The target was the DUF7674 domain-containing protein from a Lachnospiraceae bacterium.

Target sequence: MEMEYNELINDARKRIPEFDAEYRRQREEDILDADSGVHVVFAYAFVPIAVKAAESDDKNLQKEVFGFIEDMAKEKDKAVSEVCDFTVMEGLRDEVSEDILKPLLGRESLLSLSAVSGYMNAGG

Starting minibinder: MRKFRFAEELSEKLKSRGIDPLKISKETFREELERLGLFERKSRLFGNLEEAYDFFMVYVKKKR

Computed backbone of the complex, before any changes:
């Protein structure tokens, strides 16, 4: 299914109930607002849910989250794949060991992890 | 963590200069990054100034 940058937040909210709940909480607490950009929303609300999924035994949450990540990674539109690369994968790499992440990732998101590791090691 | 450490460091530096991080404009944000020698670090972490500012303001709101 084709993903669009301007629909990413709504798509994630529909597919991942736990992300939707966290997004709503941060909106209610005036942490995020209607003008918060896609990268910011994903950094503050999506990445913590993805970390939780990776470190849990909740197979359904893992499938929802890492399936969404793989779909973003597959997109030819760089605006979408850059959310995966520069926000989601960077955030996950900072918090979760690669040994835990790799079994959860698909082909395209594994490529994203490899590219991000090279970039982060080179530039810091 | 690197983005969050940047936001934490910037917030503390602004406070030490008597600037309330909750009230900083995008224009002042850019000026203070230059004054504090952090503009190049911002550029390595964020795709543009608008993204960096938005990230920072969410950090500040979360920490109040």
């Amino acid at each position: 299914m084709e993903m669009e940058y301007n629909e990413l937040i709504n798509d994630a909210r529909k597919r991942i109930p736990e992300f939707d709940a966290e997004y709503r909480r941060q909106r209610e607490e005036d942490i995020l607002d209607a003008d918060s950009g896609v990268h910011v929303v994903f950094a503050y609300a999506f990445v913590p849910i993805a970390v939780k999924a990776a470190e849990s035994d909740d197979k359904n949450l893992q499938k929802e989250v890492f399936g969404f990540i793989e779909d973003m990674a597959k997109e030819k539109d760089k605006a979408v794949s850059e959310v995966c690369d520069f926000t989601v994968m960077e955030g996950l790499r900072d918090e979760v060991s690669e040994d835990i992440l790799k079994p959860l990732l698909g082909r395209e998101s594994l490529l994203s992890l490899s590219a991000v590791s090279g970039y982060m090691n080179a530039g810091g | 963590m690197r983005k969050f450490r940047f936001a934490e460091e910037l917030s503390e530096k602004l406070k030490s200069r008597g600037i309330d991080p909750l009230k900083i404009s995008k224009e002042t944000f850019r000026e203070e990054l230059e004054r504090l020698g952090l503009f190049e670090r911002k550029s390595r972490l964020f795709g543009n100034l608008e993204e960096a500012y938005d990230f920072f303001m969410v950090y500040v709101k979360k920490k109040r």

Every structure and binding outcome described here was predicted computationally, not measured.

## Mutant 1: Y59H

Y59H was predicted to be very harmful to binding. The backbone of Tyr59, in the binder's fourth helix, had hydrogen-bonded to the target's Tyr44, whereas the histidine mutant could not be placed reliably. Histidine has the same backbone, so its smaller, more polar ring may have supported the helix less well.

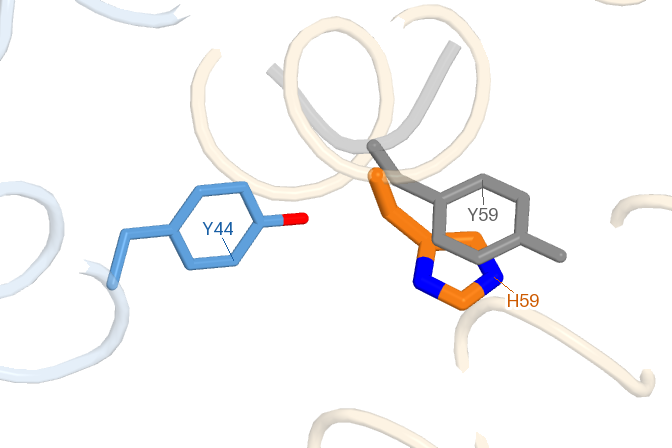
Y59H near target Tyr44, with the old side chain gray, the new one orange and target residues blue. Here and below, any dashes link polar atoms that lie close in one sampled model; the text counts only contacts that most of the models share.

## Mutant 2: D54N

Modeling suggested that the binder gained affinity with D54N, which became the incumbent. Asp54, also in helix 4, had only grazed the target's Val40. Asn54 hydrogen-bonded to the backbone of target Asp35 and rested against Ser36. A neutral amide that can donate a hydrogen bond probably suited this acidic loop better than another negative charge.

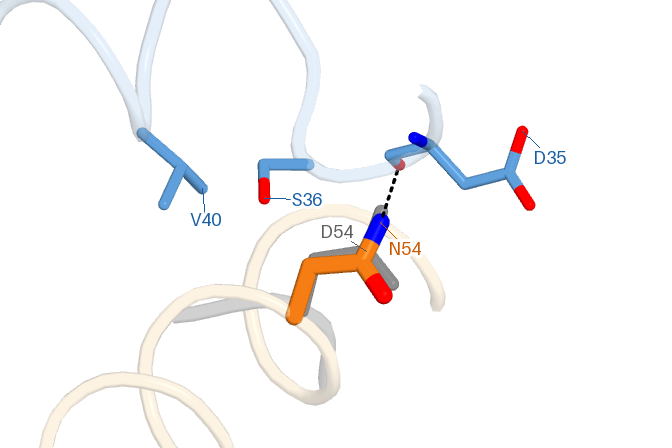
D54N with target Asp35, Ser36 and Val40.

## Mutant 3: E51K

In silico, affinity fell far below the incumbent's with E51K. Glu51, in helix 4, had lain against the target's His39; with lysine, no dependable binding mode emerged. The charge reversal may have spoiled a favorable pairing with the histidine.

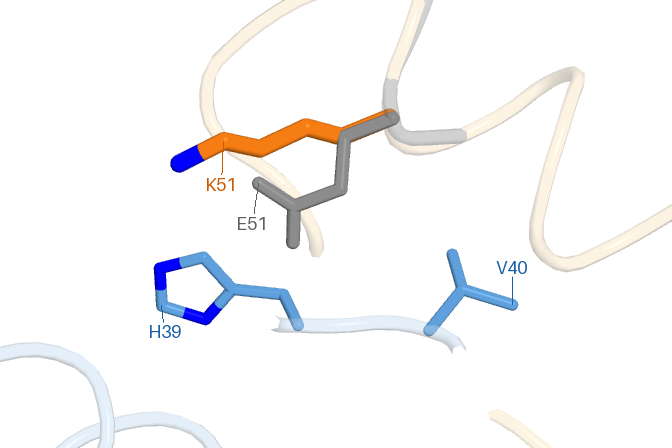
E51K laid onto the earlier design's pose, with target His39 and Val40.

## Mutant 4: K3Q

The K3Q mutant was predicted to bind much more weakly than the incumbent. Lys3, in helix 1, had hydrogen-bonded to the backbone of target Phe86, and the mutant's placement was uncertain. Glutamine can also donate hydrogen bonds, so lysine's reach or charge probably mattered against this acidic target.

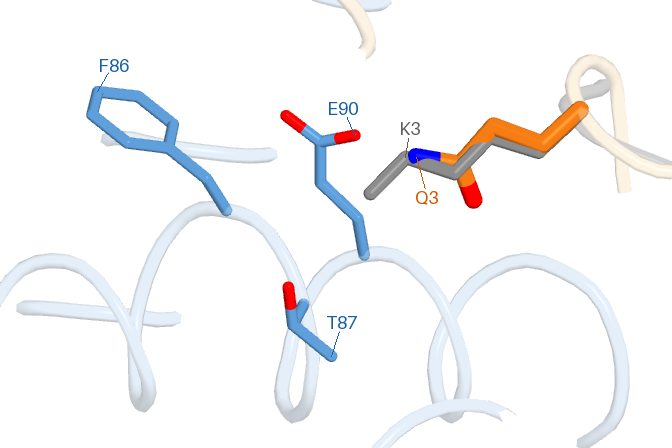
K3Q laid onto the earlier design's pose, with target Phe86, Thr87 and Glu90.

## Mutant 5: R64T

R64T left the binder far weaker in the model. In the incumbent, the C-terminal Arg64 hydrogen-bonded to the backbone of target Glu29. Threonine gave no trustworthy complex, plausibly because it was too short for that bond and offered the nearby acids no positive charge.

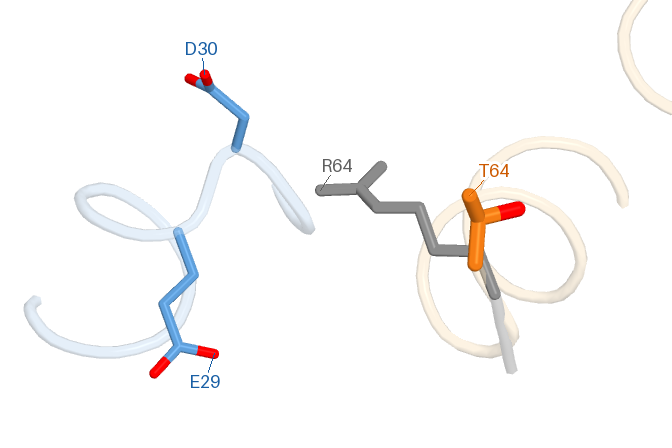
R64T with target Glu29 and Asp30.

## Mutant 6: K61P

K61P appeared to compromise predicted binding severely. Lys61, in helix 4, had formed a salt bridge with the target's Asp33, while the proline mutant had no well-defined position on the target. Proline removed the charge and, lacking a backbone amide hydrogen, may also have distorted the helix.

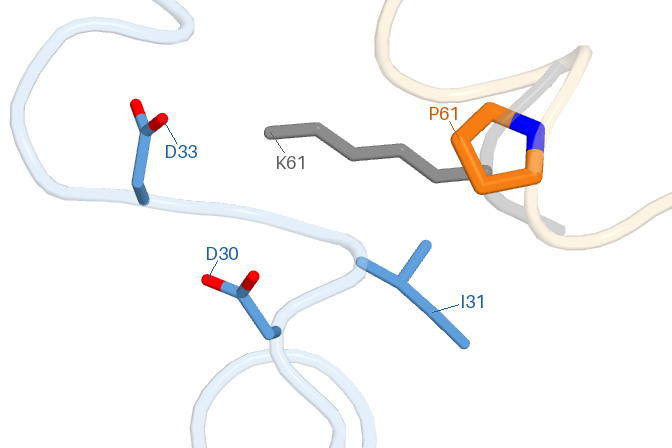
K61P laid onto the earlier design's pose, with target Asp30, Ile31 and Asp33.

## Mutant 7: E51D

For modeled binding, E51D was highly detrimental. Where Glu51 had pressed against the target's His39, the shorter Asp51 only brushed His39 and Val40. Negative charge alone was therefore insufficient. Taken with E51K, this suggested that the site needed glutamate's combination of length and charge.

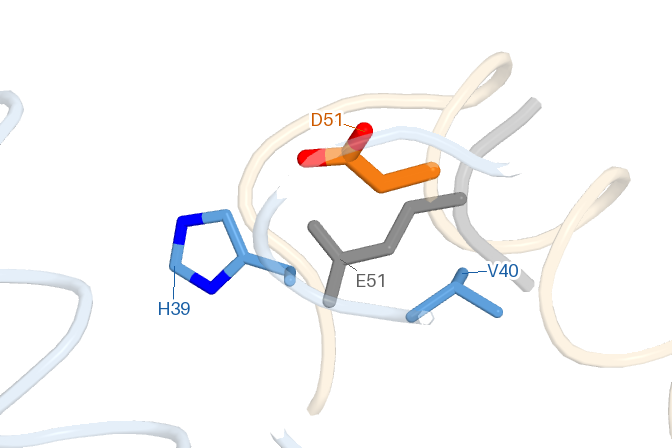
E51D with target His39 and Val40.

## Mutant 8: R2L

Modeling indicated a large loss of affinity with R2L. In the incumbent, Arg2 of helix 1 formed a salt bridge with target Glu90. Leucine cannot form that ion pair, which may explain why the mutant could not be positioned with confidence.

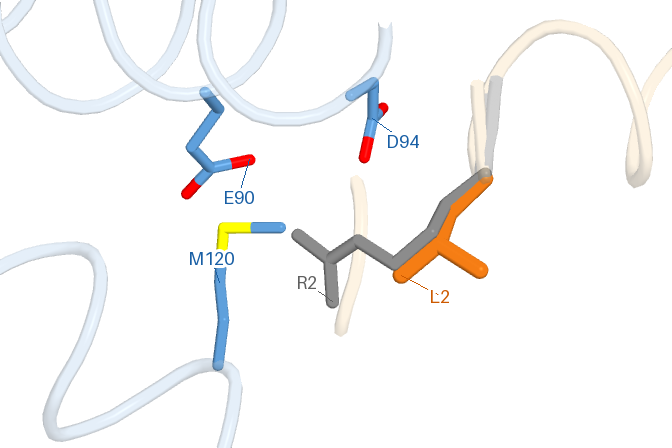
R2L laid onto the earlier design's pose, with target Glu90, Asp94 and Met120.

## Mutant 9: K62N

Computed affinity dropped steeply from the incumbent's with K62N. Lys62, late in helix 4, had lain against the target's Ile31 and Tyr44, and asparagine yielded no reliable arrangement. Lysine's long hydrocarbon stem probably covered these residues in a way that a short, polar side chain could not.

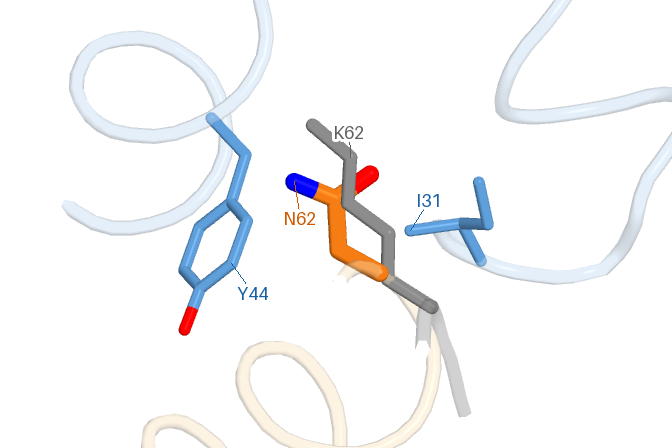
K62N with target Ile31 and Tyr44.

## Mutant 10: Y59F

Set against the incumbent, Y59F was a weaker predicted binder. Phe59 kept the backbone hydrogen bond to target Tyr44, so the contacts did not explain the loss. The penalty was milder than with histidine, suggesting that both tyrosine's six-membered ring and its hydroxyl contributed.

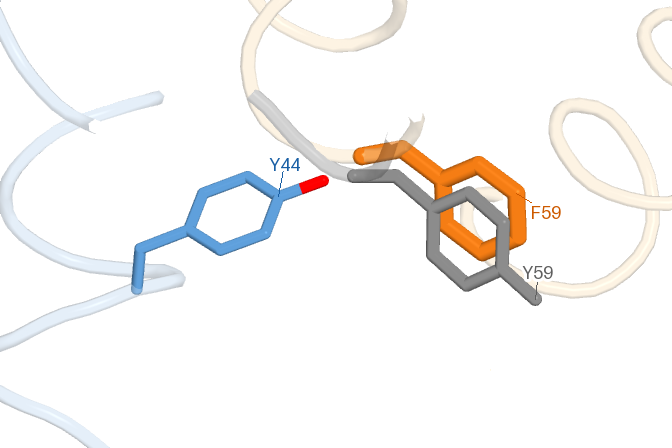
Y59F with target Tyr44.

## Mutant 11: L38M

L38M made the binder stronger in the predictions and was carried forward alongside D54N. Neither leucine nor methionine at this helix 3 position touched the target consistently. An effect on the binder's own packing was possible, but the contacts offered no explanation.

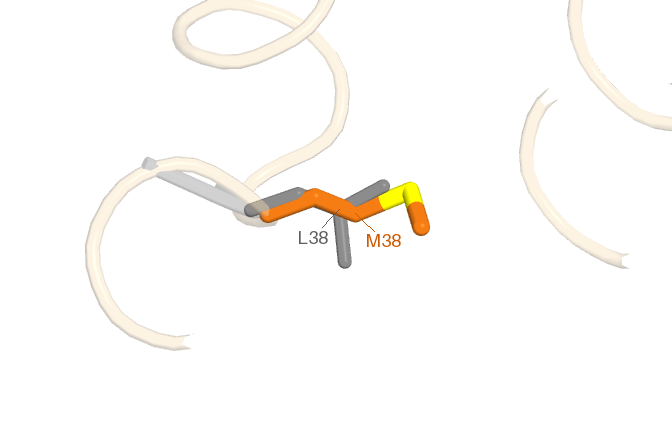
L38M, with no target residue close enough to be drawn.

## Mutant 12: N54D

N54D appeared to undermine computed binding badly. Restoring aspartate removed the hydrogen bond to the backbone of target Asp35 and the contact with Ser36, leaving only a glancing touch on Val40. This reversal supported the value of the neutral amide, now with Met38 present in the binder.

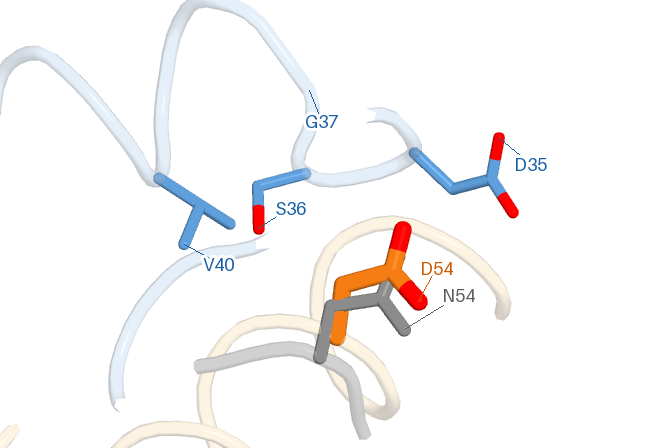
N54D with target Asp35, Ser36, Gly37 and Val40.

## Mutant 13: F55M

F55M was predicted to do serious harm to binding. Phe55, in the middle of helix 4, had sat against the target's Ala43 and Tyr44, with its backbone hydrogen-bonded to Tyr44. The methionine mutant lacked a credible bound position. Although hydrophobic, a flexible chain probably could not replace the flat, rigid ring.

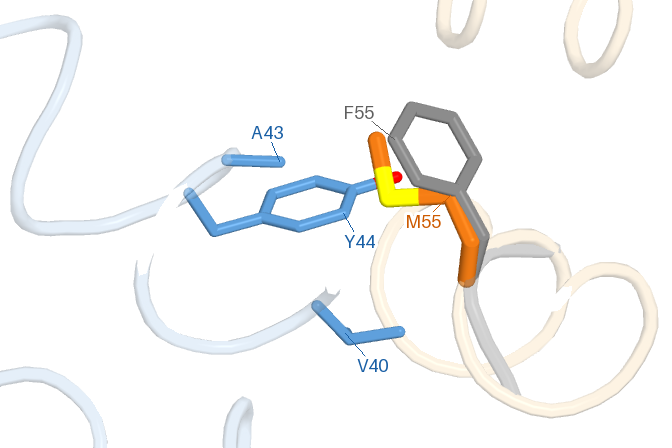
F55M laid onto the earlier design's pose, with target Val40, Ala43 and Tyr44.

## Mutant 14: R64N

According to the modeling, the binder lost much affinity with R64N. In this incumbent, Arg64 hydrogen-bonded to the backbones of target Glu29 and Asp30 and formed a salt bridge with Asp30. Asn64 made no lasting contact. As with threonine, a short, neutral side chain seemed unable to engage this acidic stretch.

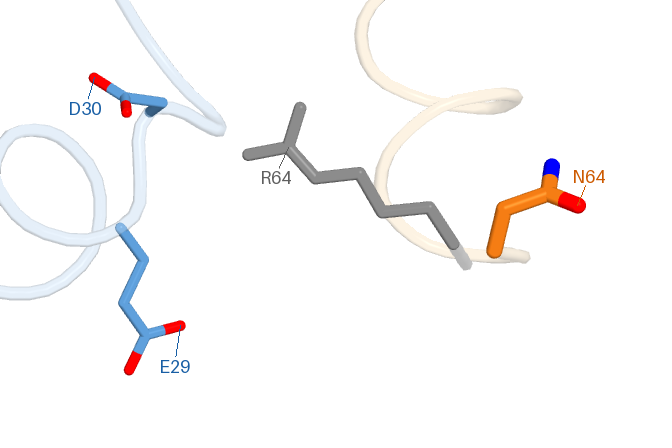
R64N with target Glu29 and Asp30.

## Mutant 15: F55N

In silico, F55N had far lower affinity than the incumbent. The contacts of Phe55 with target Ala43 and Tyr44 gave way to an unresolved binding mode. Since small, polar asparagine and hydrophobic methionine both fared poorly, this patch probably called for an aromatic ring.

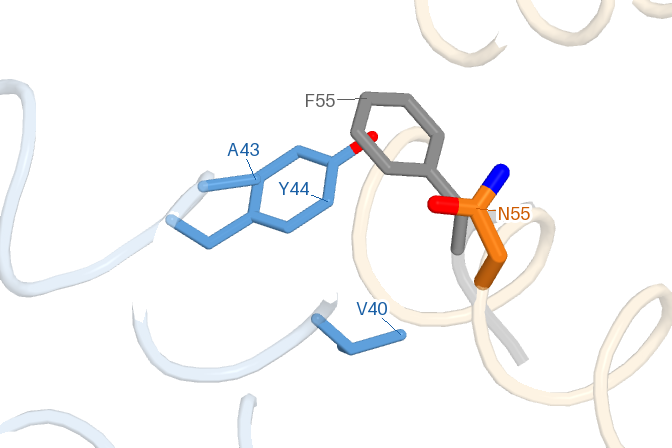
F55N with target Val40, Ala43 and Tyr44.

## Mutant 16: K61R

The K61R mutant was modeled as a stronger binder than the incumbent and replaced it. Lys61 had leaned on the target's Ile31 and formed a salt bridge with Asp33. Arg61 kept both interactions and added hydrogen bonds to the backbones of target Asp30 and Ile31. Its guanidinium group, with several donors, likely let it hold more of the loop at once.

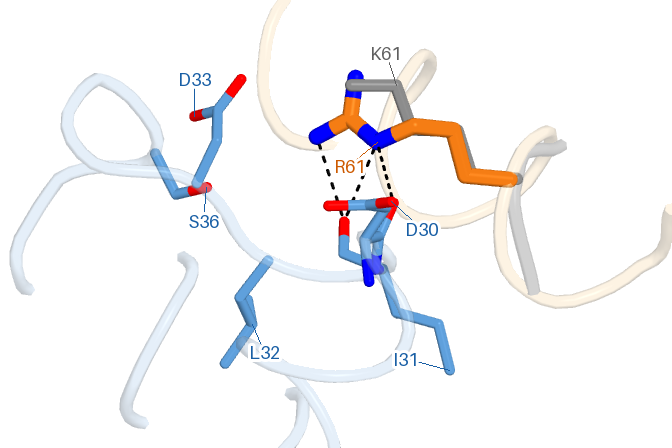
K61R with target Asp30, Ile31, Leu32, Asp33 and Ser36.

## Mutant 17: V58F

V58F left a much weaker predicted binder. Val58, in helix 4, had nestled among the target's Ile31, Leu32, Val40 and Tyr44. With phenylalanine, no convincing complex was found, probably because the ring was too bulky for this hydrophobic pocket.

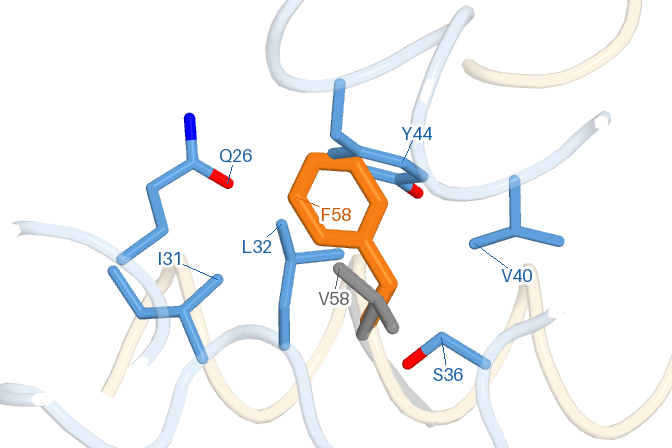
V58F laid onto the earlier design's pose, with target Gln26, Ile31, Leu32, Ser36, Val40 and Tyr44.

## Final design

The best design carried L38M/D54N/K61R. It was predicted to bind far better than the starting minibinder, with a confidently modeled interface.

Final sequence: MRKFRFAEELSEKLKSRGIDPLKISKETFREELERLGMFERKSRLFGNLEEAYNFFMVYVRKKR

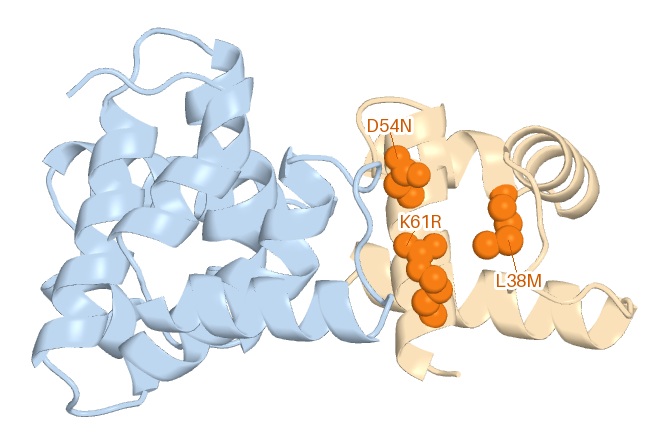
The whole final complex, with the target pale blue, the binder pale orange and side chains that differ from the start as orange spheres.

## What the target wanted

The predictions favored an interface carried mainly by the binder's fourth helix. Its hydrophobic center needed an aromatic Phe55 against target Ala43 and Tyr44, a compact Val58 in the adjoining pocket, and the long stem of Lys62 on target Tyr44. Tyrosine was preferred at binder position 59, and glutamate at 51, facing target His39.

Along the target's acidic stretch from Glu29 to Asp35, the models favored hydrogen-bond donors that reached its backbone: neutral Asn54 and the long, positive Arg61 and Arg64. Elsewhere in the binder, Met38 helped for unclear reasons. Arg2 and Lys3 seemed worth keeping, although the final model's N-terminal contacts came instead from Met1 on target Asp94 and Phe4 on target Tyr44.

The predictions disfavored negative charge at binder position 54, shortening or charge reversal at 51, loss of the ring at 55, a bulky ring at 58, proline at 61, and shorter, neutral replacements for the basic residues at 2, 3, 62 and 64.